# Nanobody variants against a MaoC-like domain-containing protein

The surface covered by the binder spanned helices, strands and adjoining loops of a MaoC-like domain-containing protein from Bacillaceae. Its helical part mixed charged and nonpolar side chains, while its strands offered hydrophobic groups and an exposed backbone edge. All structures and outcomes described here were computed, and none was tested experimentally.

Target sequence: MGSSIMKTEVTPVTLTKKMVEEFEAIIGPQHKLPPTFPMIFYRYIEIPWTSSTPPVLRKQYGTMTKELVVGETYRCQVVLEKERKKRDHTFYTQCLYVYDQNEEVCTNCVSVLVTNSPLQKKQ

Starting nanobody sequence: DVQLQESGGGLVQAGGSLRLSCAASGSLSKGLIVGWWRQAPGKEREFVARIFIGIFATLADSVKGRFTISIDSAENTLALQMNRLKPEDTAVYYCFAADGSRYWGQGTQVTVSS

Predicted structure:
Amino acid sequence: MGSSIMKTEVTPVTLTKKMVEEFEAIIGPQHKLPPTFPMIFYRYIEIPWTSSTPPVLRKQYGTMTKELVVGETYRCQVVLEKERKKRDHTFYTQCLYVYDQNEEVCTNCVSVLVTNSPLQKKQ
Amino acid sequence: DVQLQESGGGLVQAGGSLRLSCAASGSLSKGLIVGWWRQAPGKEREFVARIFIGIFATLADSVKGRFTISIDSAENTLALQMNRLKPEDTAVYYCFAADGSRYWGQGTQVTVSS
Repeated sequence: MGSSIMKTEVTPVTLTKKMVEEFEAIIGPQHKLPPTFPMIFYRYIEIPWTSSTPPVLRKQYGTMTKELVVGETYRCQVVLEKERKKRDHTFYTQCLYVYDQNEEVCTNCVSVLVTNSPLQKKQ
Repeated sequence: DVQLQESGGGLVQAGGSLRLSCAASGSLSKGLIVGWWRQAPGKEREFVARIFIGIFATLADSVKGRFTISIDSAENTLALQMNRLKPEDTAVYYCFAADGSRYWGQGTQVTVSS
């Protein structure tokens, strides 16, 4: 079953040197930009779902099939792929897709999130 | 620039709970990263928890399941709920914010006795 729960609008984001430096200043230095480098693009994408407390990141993984190039504009979308309820907690698989101008995937970053209440669309 | 003021520290017995608050002078909005770090005597400041506002939160392995980080947008405050406290949680806790620059509060002492 490949249906998603929710997804953002596609957002164009231009990668700047300052964005990379700012991110590294917060998280620590990186030898190269990994596909799990979520703050580069997440900051610029309007996410229309929320929960009463911030969801907690449990694990993150993904692929980078094309290097990201400073100065290039990428088409970005976050997709809430699936939900799994377990006792007092709900687990979500949330994917960040980064596409180049030719609609080819550059990065697929998967985040497993845990919440104590369901993610819901914002009013 | 963001100014930060912590409160809620104190002395508590092991197994107890405390709630730290941090009042911010600027809006706690998307694009800002906020959180808590702590420093025990003779140790380096270490990460406790942070929120990438509007995205998700991360917690240090040592506090997962015991601590909860949240924002009260109406009060414009960052909170750290600390449950099942242990003596090793004893430290000065600092509120932290980042938007390209780093901002720190003055710290609040948490002491967990056996």

Residues are numbered sequentially along each chain, without an antibody numbering scheme. Mutations always refer to the binder. Each variant was built on and compared with the reference, the best design at that point.

In the starting design, CDR2 residue A57 formed backbone hydrogen bonds with target P55 and L57, amid nonpolar contacts from its neighbors. CDR1 residue K30 and CDR3 residue R102 hydrogen-bonded to the backbone of target I45 and A25, respectively.

## 1. G54W

Modelling suggested that G54W hindered recognition of the target. In the reference, this CDR2 glycine only grazed target I47, and with tryptophan the binder could not be placed reliably. The loop may have lacked room for an indole ring or needed the backbone freedom of glycine. The starting design remained the reference.

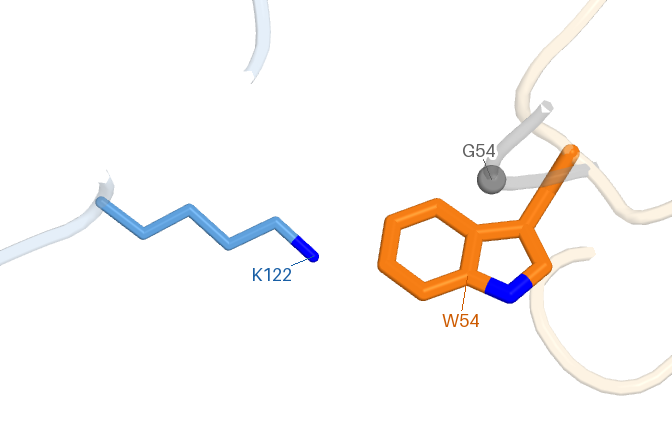
G54W is overlaid on the earlier design's pose near target K122, with the old side chain in gray, the new one in orange and target residues in blue. Only one of the repeated predictions is pictured each time, with dashes for its possible hydrogen bonds; the discussion ignores those that don't recur across predictions.

## 2. G31L/F52V

The G31L/F52V variant was expected to bind more weakly than the reference. G31 in CDR1 had lightly touched target R43, and F52 in CDR2 had rested against target M39. The variant had no dependable binding geometry. Either added bulk at position 31 or loss of the ring at position 52 could have been responsible, and both mutations were dropped.

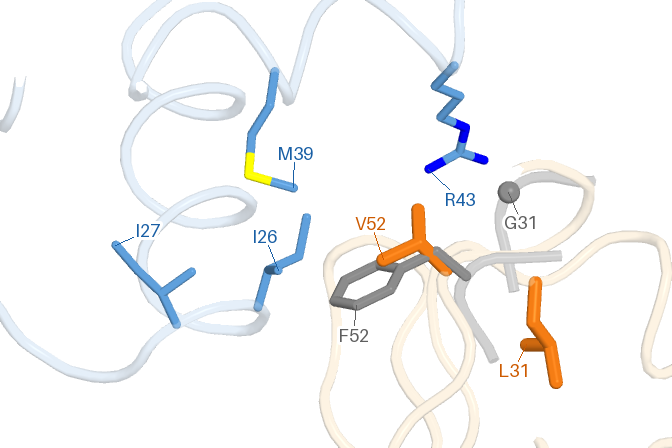
G31L/F52V is shown with target I26, I27, M39 and R43.

## 3. F56V

The prediction for F56V was essentially unchanged binding. The CDR2 phenylalanine had contacted target P55, L57 and L113, whereas the shorter valine lay against target V56 and L57. Elsewhere, binder R50 gained contact with target I26 and binder F52 lost contact with target M39. These changes may have balanced out, and F56 was kept.

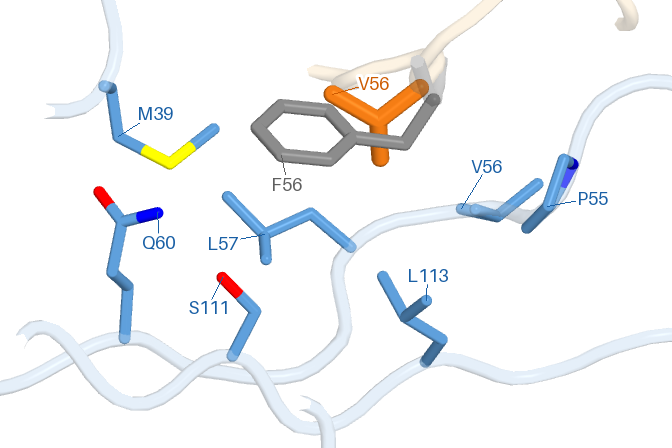
F56V is shown with target M39, P55, V56, L57, Q60, S111 and L113.

## 4. F56I

Introducing F56I produced a decline in predicted binding. The phenylalanine's contacts with target P55, L57 and L113 gave way to an uncertain pose. Hydrophobicity alone was evidently insufficient here, although the contacts did not explain why isoleucine fared worse than the closely related valine. The reference was unchanged.

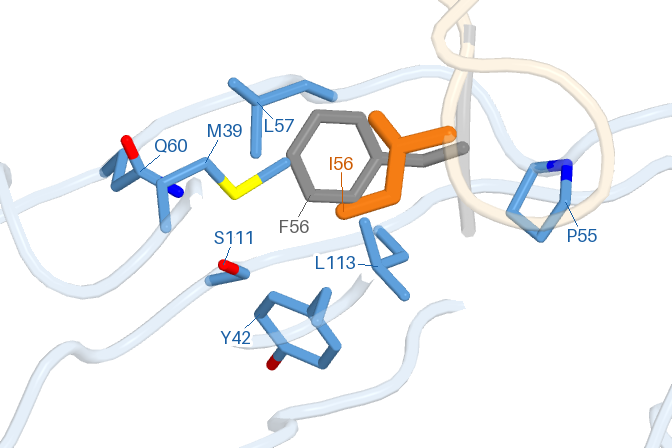
F56I is shown with target M39, Y42, P55, L57, Q60, S111 and L113.

## 5. I55V

The calculations suggested that I55V enhanced recognition of the target. Both side chains at this CDR2 position lay against target Y42, and the variant added contact between binder R50 and target I26. Removing a methyl group may have let the loop settle more closely while preserving a nonpolar partner for the tyrosine ring. This variant became the reference.

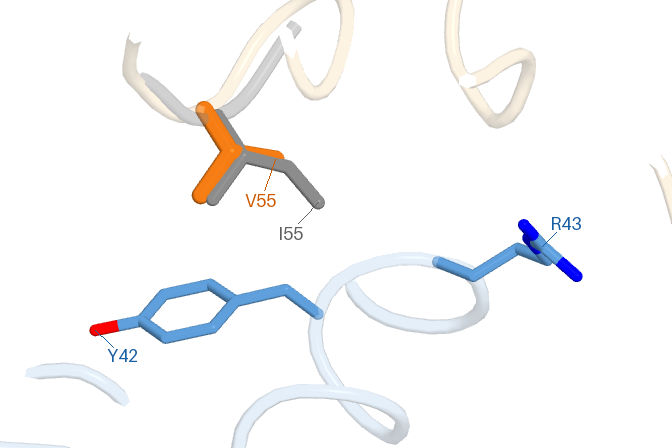
I55V is shown with target Y42 and R43.

## 6. G100L

For G100L, binding was expected to be on par with the reference. The CDR3 glycine had made only marginal contact with target K18 and E22, while leucine leaned against K18. Binder A98 also gained contact with target A25, but binder F56 lost contact with target Y42. A wholly nonpolar side chain seemed to offer little net benefit on this charged patch, and it was not retained.

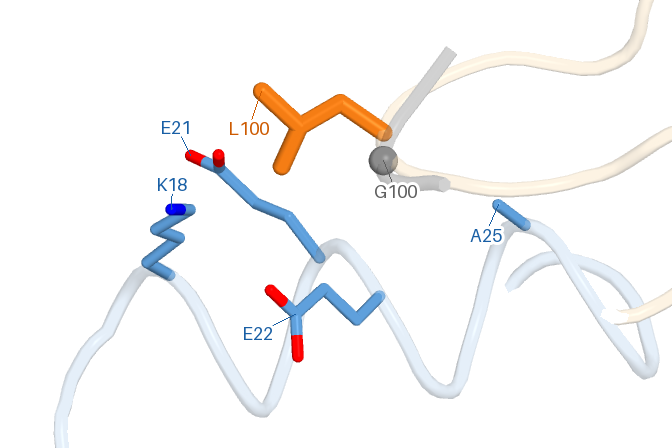
G100L is shown with target K18, E21, E22 and A25.

## 7. G100T

With G100T, predicted binding went up. Where glycine had only skimmed target K18 and E22, threonine sat against K18 and E21, and binder A98 again met target A25. Being smaller than leucine and partly polar, threonine plausibly suited these charged helical residues better, though no hydrogen bond to them was identified. The new reference carried I55V/G100T.

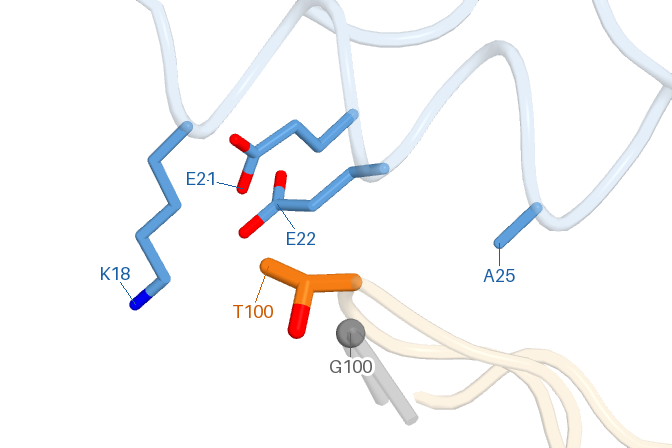
G100T is shown with target K18, E21, E22 and A25.

## 8. R102Q

Introducing R102Q caused a large decline in predicted binding. The CDR3 arginine had hydrogen-bonded to the backbone of target A25 and I26 while lying against A25. Glutamine kept only the hydrogen bond to A25, and binder T100 lost contact with target E21. Arginine's reach and guanidinium group probably suited the backbone carbonyls near this helix end better than a shorter, neutral amide. R102 was kept.

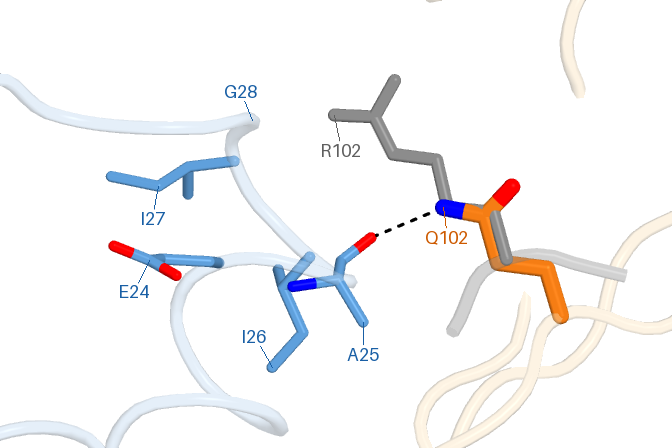
R102Q is shown with target E24, A25, I26, I27 and G28.

## 9. A57S

The model indicated that A57S severely hindered recognition of the target. Serine preserved this CDR2 position's backbone pairing with target P55 and L57 and added a hydrogen bond to the P55 backbone. Binder F56 gained contact with target M39, while binder A98 lost contact with target A25. These changes did not readily explain so large a drop, although burying a hydroxyl beside the paired backbones may have been costly. The mutation was discarded.

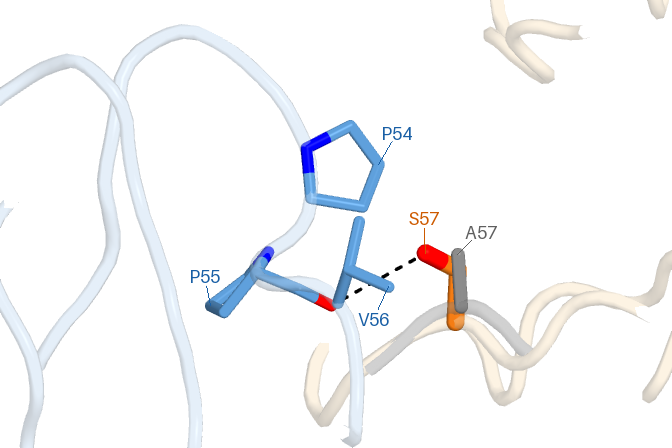
A57S is shown with target P54, P55 and V56.

## 10. R50Y/D99R

For R50Y/D99R, the expectation was weaker binding than the reference's. Tyrosine at CDR2 position 50 contacted target I26, as arginine had. In CDR3, D99 had brushed target E21, E22, A25 and R43, and its replacement put a positive charge close to R43. Binder K30 gained a salt bridge with target E46 and binder T58 met target L57, but binder T100 lost contact with target K18. Repulsion was a plausible cause, though this variant could not separate the two mutations. Neither was carried forward.

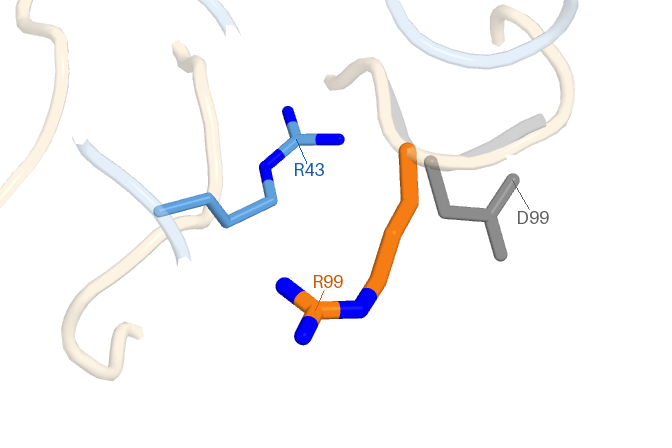
D99R, from the R50Y/D99R variant, is shown with target R43.

## 11. V55N

Predicted binding fell sharply with V55N. Valine had rested on target Y42, whereas the asparagine variant found no reliable pose. Because the two residues are similar in size, the result pointed to a need for nonpolar character against the tyrosine ring. V55 stayed in the reference.

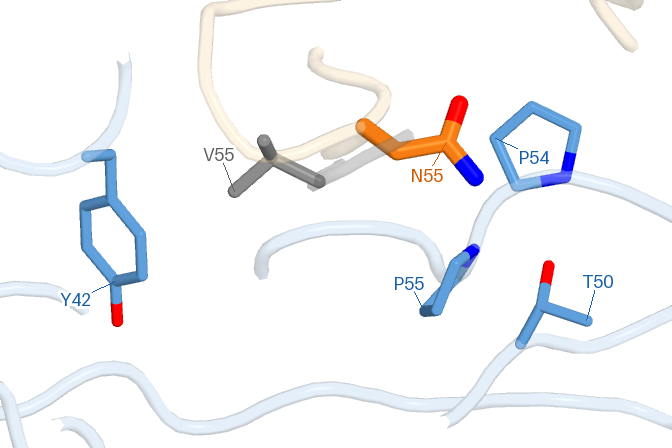
V55N is shown with target Y42, T50, P54 and P55.

## 12. F56K

Introducing F56K led to a steep decline in predicted binding. In the current reference, the phenylalanine contacted target Y42, P55, L57 and L113, and with lysine the complex could not be modelled with confidence. A charged amine was probably difficult to accommodate among these largely hydrophobic residues. The mutation was not adopted.

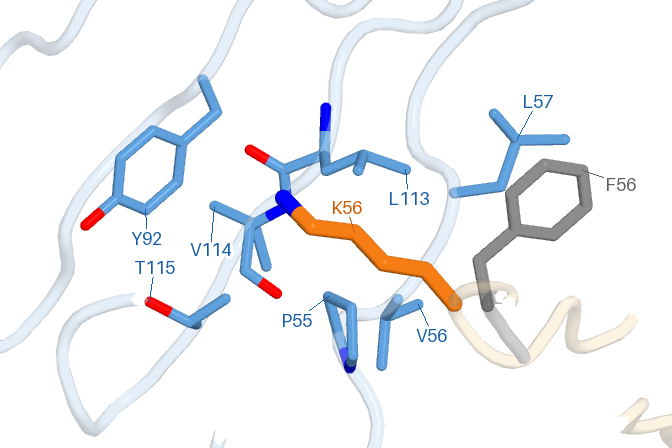
F56K is overlaid on the earlier design's pose with target P55, V56, L57, Y92, L113, V114 and T115.

## 13. L32T

Modelling suggested that L32T improved recognition of the target. Neither leucine nor threonine at this CDR1 position touched the target consistently, so the contacts did not account for the gain. An indirect effect on loop shape was possible. The reference became L32T/I55V/G100T.

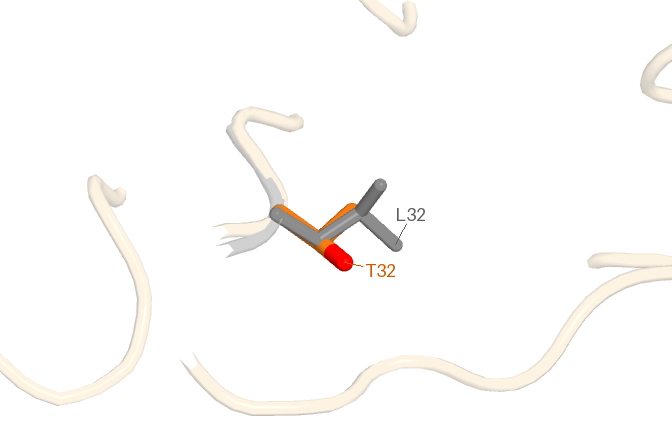
L32T is shown with no target residue close enough to be drawn.

## 14. D99R

The D99R variant was expected to bind far more weakly than the reference. Aspartate had made only glancing contact with target E21, E22 and A25. Arginine again approached target R43, and binder T100 lost contact with target E21. Tested alone, the mutation supported the inference that repulsion from R43 outweighed any attraction to the nearby glutamates. D99 was retained.

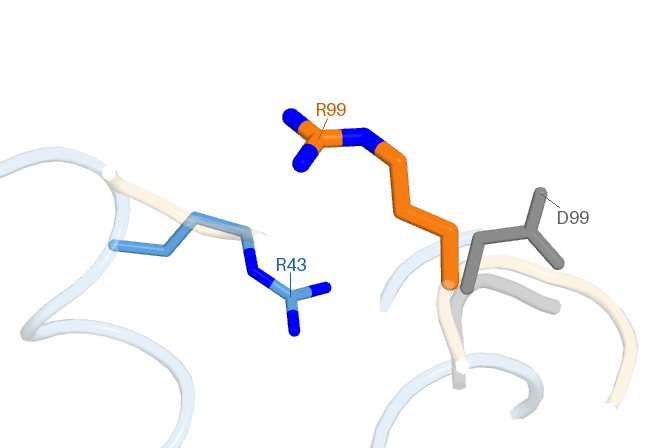
D99R is shown with target R43.

## 15. S29E/F56Y

The prediction for S29E/F56Y was stronger binding. Position 29 in CDR1 had no persistent target contact before or after mutation. F56 had contacted target L57 and L113 in this reference; tyrosine kept both, reached target P55 and hydrogen-bonded to target Q60. An aromatic ring with a polar tip appeared to match this hydrophobic patch and its polar rim, but the gain could not be assigned to either mutation alone. Both entered the reference.

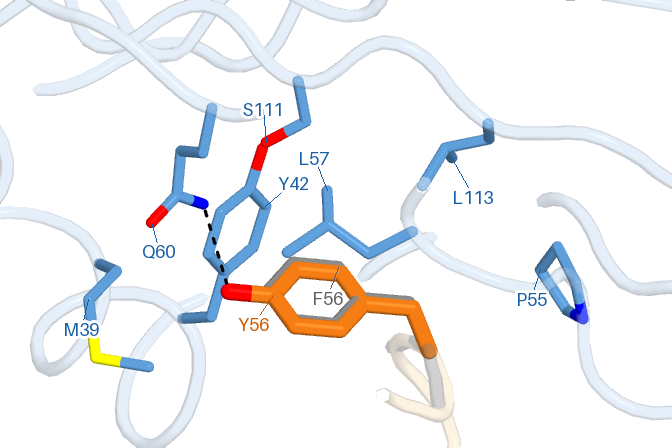
F56Y, from the S29E/F56Y variant, is shown with target M39, Y42, P55, L57, Q60, S111 and L113.

## 16. A98Y

Introducing A98Y lowered predicted binding. The CDR3 alanine had contacted target A25, and tyrosine extended this to E22, I26 and R43. Binder I33 also met target R43, with which binder D99 formed a backbone hydrogen bond. However, binder R50 lost contact with target I26, and binder T100 with target K18 and E21. The large ring seemed to gain its contacts by displacing its neighbors, and A98 was kept.

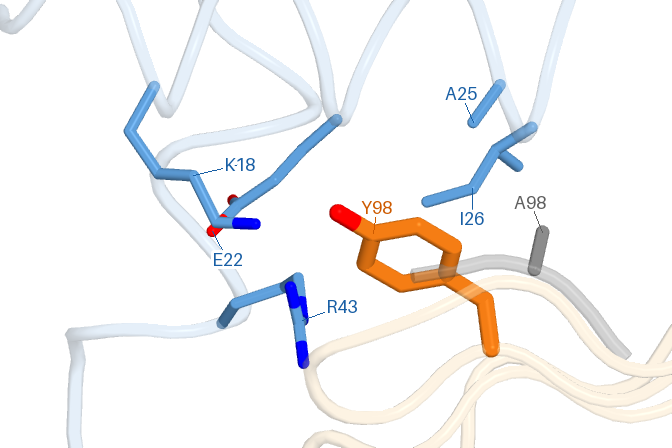
A98Y is shown with target K18, E22, A25, I26 and R43.

## 17. V55G/D99R

The calculations suggested that V55G/D99R greatly hindered recognition of the target. V55 had lain against target Y42, and D99 had grazed target E21, E22, A25 and R43. No credible pose emerged for the variant. D99R had already been unfavorable alone, so the cost of removing the valine side chain could not be established. The reference was unchanged.

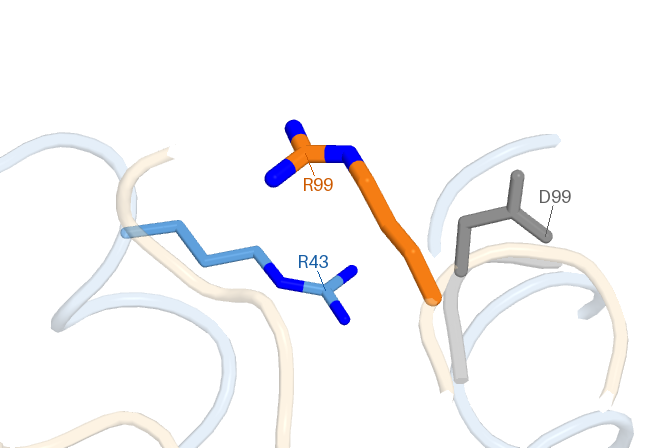
D99R, from the V55G/D99R variant, is shown with target R43.

## Final design

The best design was variant 15, which carried S29E/L32T/I55V/F56Y/G100T. Its interface was modelled with confidence, and its predicted binding was far better than that of the starting design.

Final sequence: DVQLQESGGGLVQAGGSLRLSCAASGSLEKGTIVGWWRQAPGKEREFVARIFIGVYATLADSVKGRFTISIDSAENTLALQMNRLKPEDTAVYYCFAADTSRYWGQGTQVTVSS

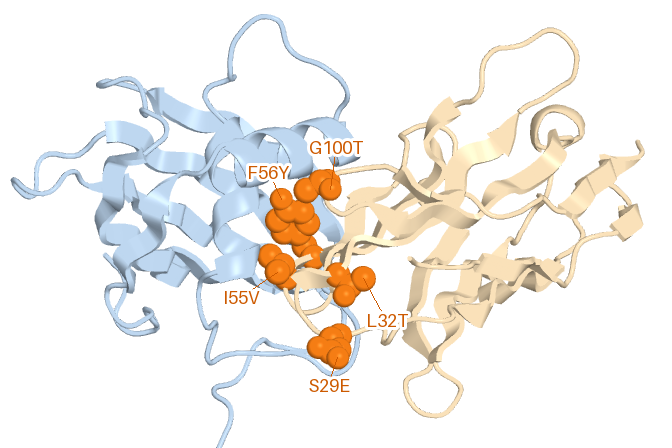
The whole final complex is shown with the target in pale blue, the binder in pale orange and the side chains that differ from the start as orange spheres.

## What the predictions favored

Along the target's strand edge, the predictions favored alanine at binder position 57, paired through its backbone with target P55 and L57. Beside it, they favored a compact nonpolar residue at position 55, against target Y42. The best design had an aromatic ring at position 56, covering target P55, L57 and L113, with a tyrosine hydroxyl reaching target Q60. Further CDR2 contacts came from R50 on target I26, I51 on target P54, F52 on target M39, Y42 and R43, and L59 on target V56.

On the helical side, the predictions favored arginine at binder position 102 for the backbone of target A25 and I26, a small residue at position 98 against target A25, and threonine at position 100 against target K18 and E21. In CDR1, K30 and G31 hydrogen-bonded to target I45 and R43, respectively, and I33 contacted target I26. Threonine was preferred to leucine at position 32 despite lacking a steady contact.

The predictions disfavored large aromatic side chains at binder positions 54 and 98, asparagine at 55, lysine or isoleucine at 56, serine at 57, glutamine at 102, and a positive charge at 99 near target R43. Added contacts did not guarantee better predicted binding, particularly when existing ones were lost in exchange.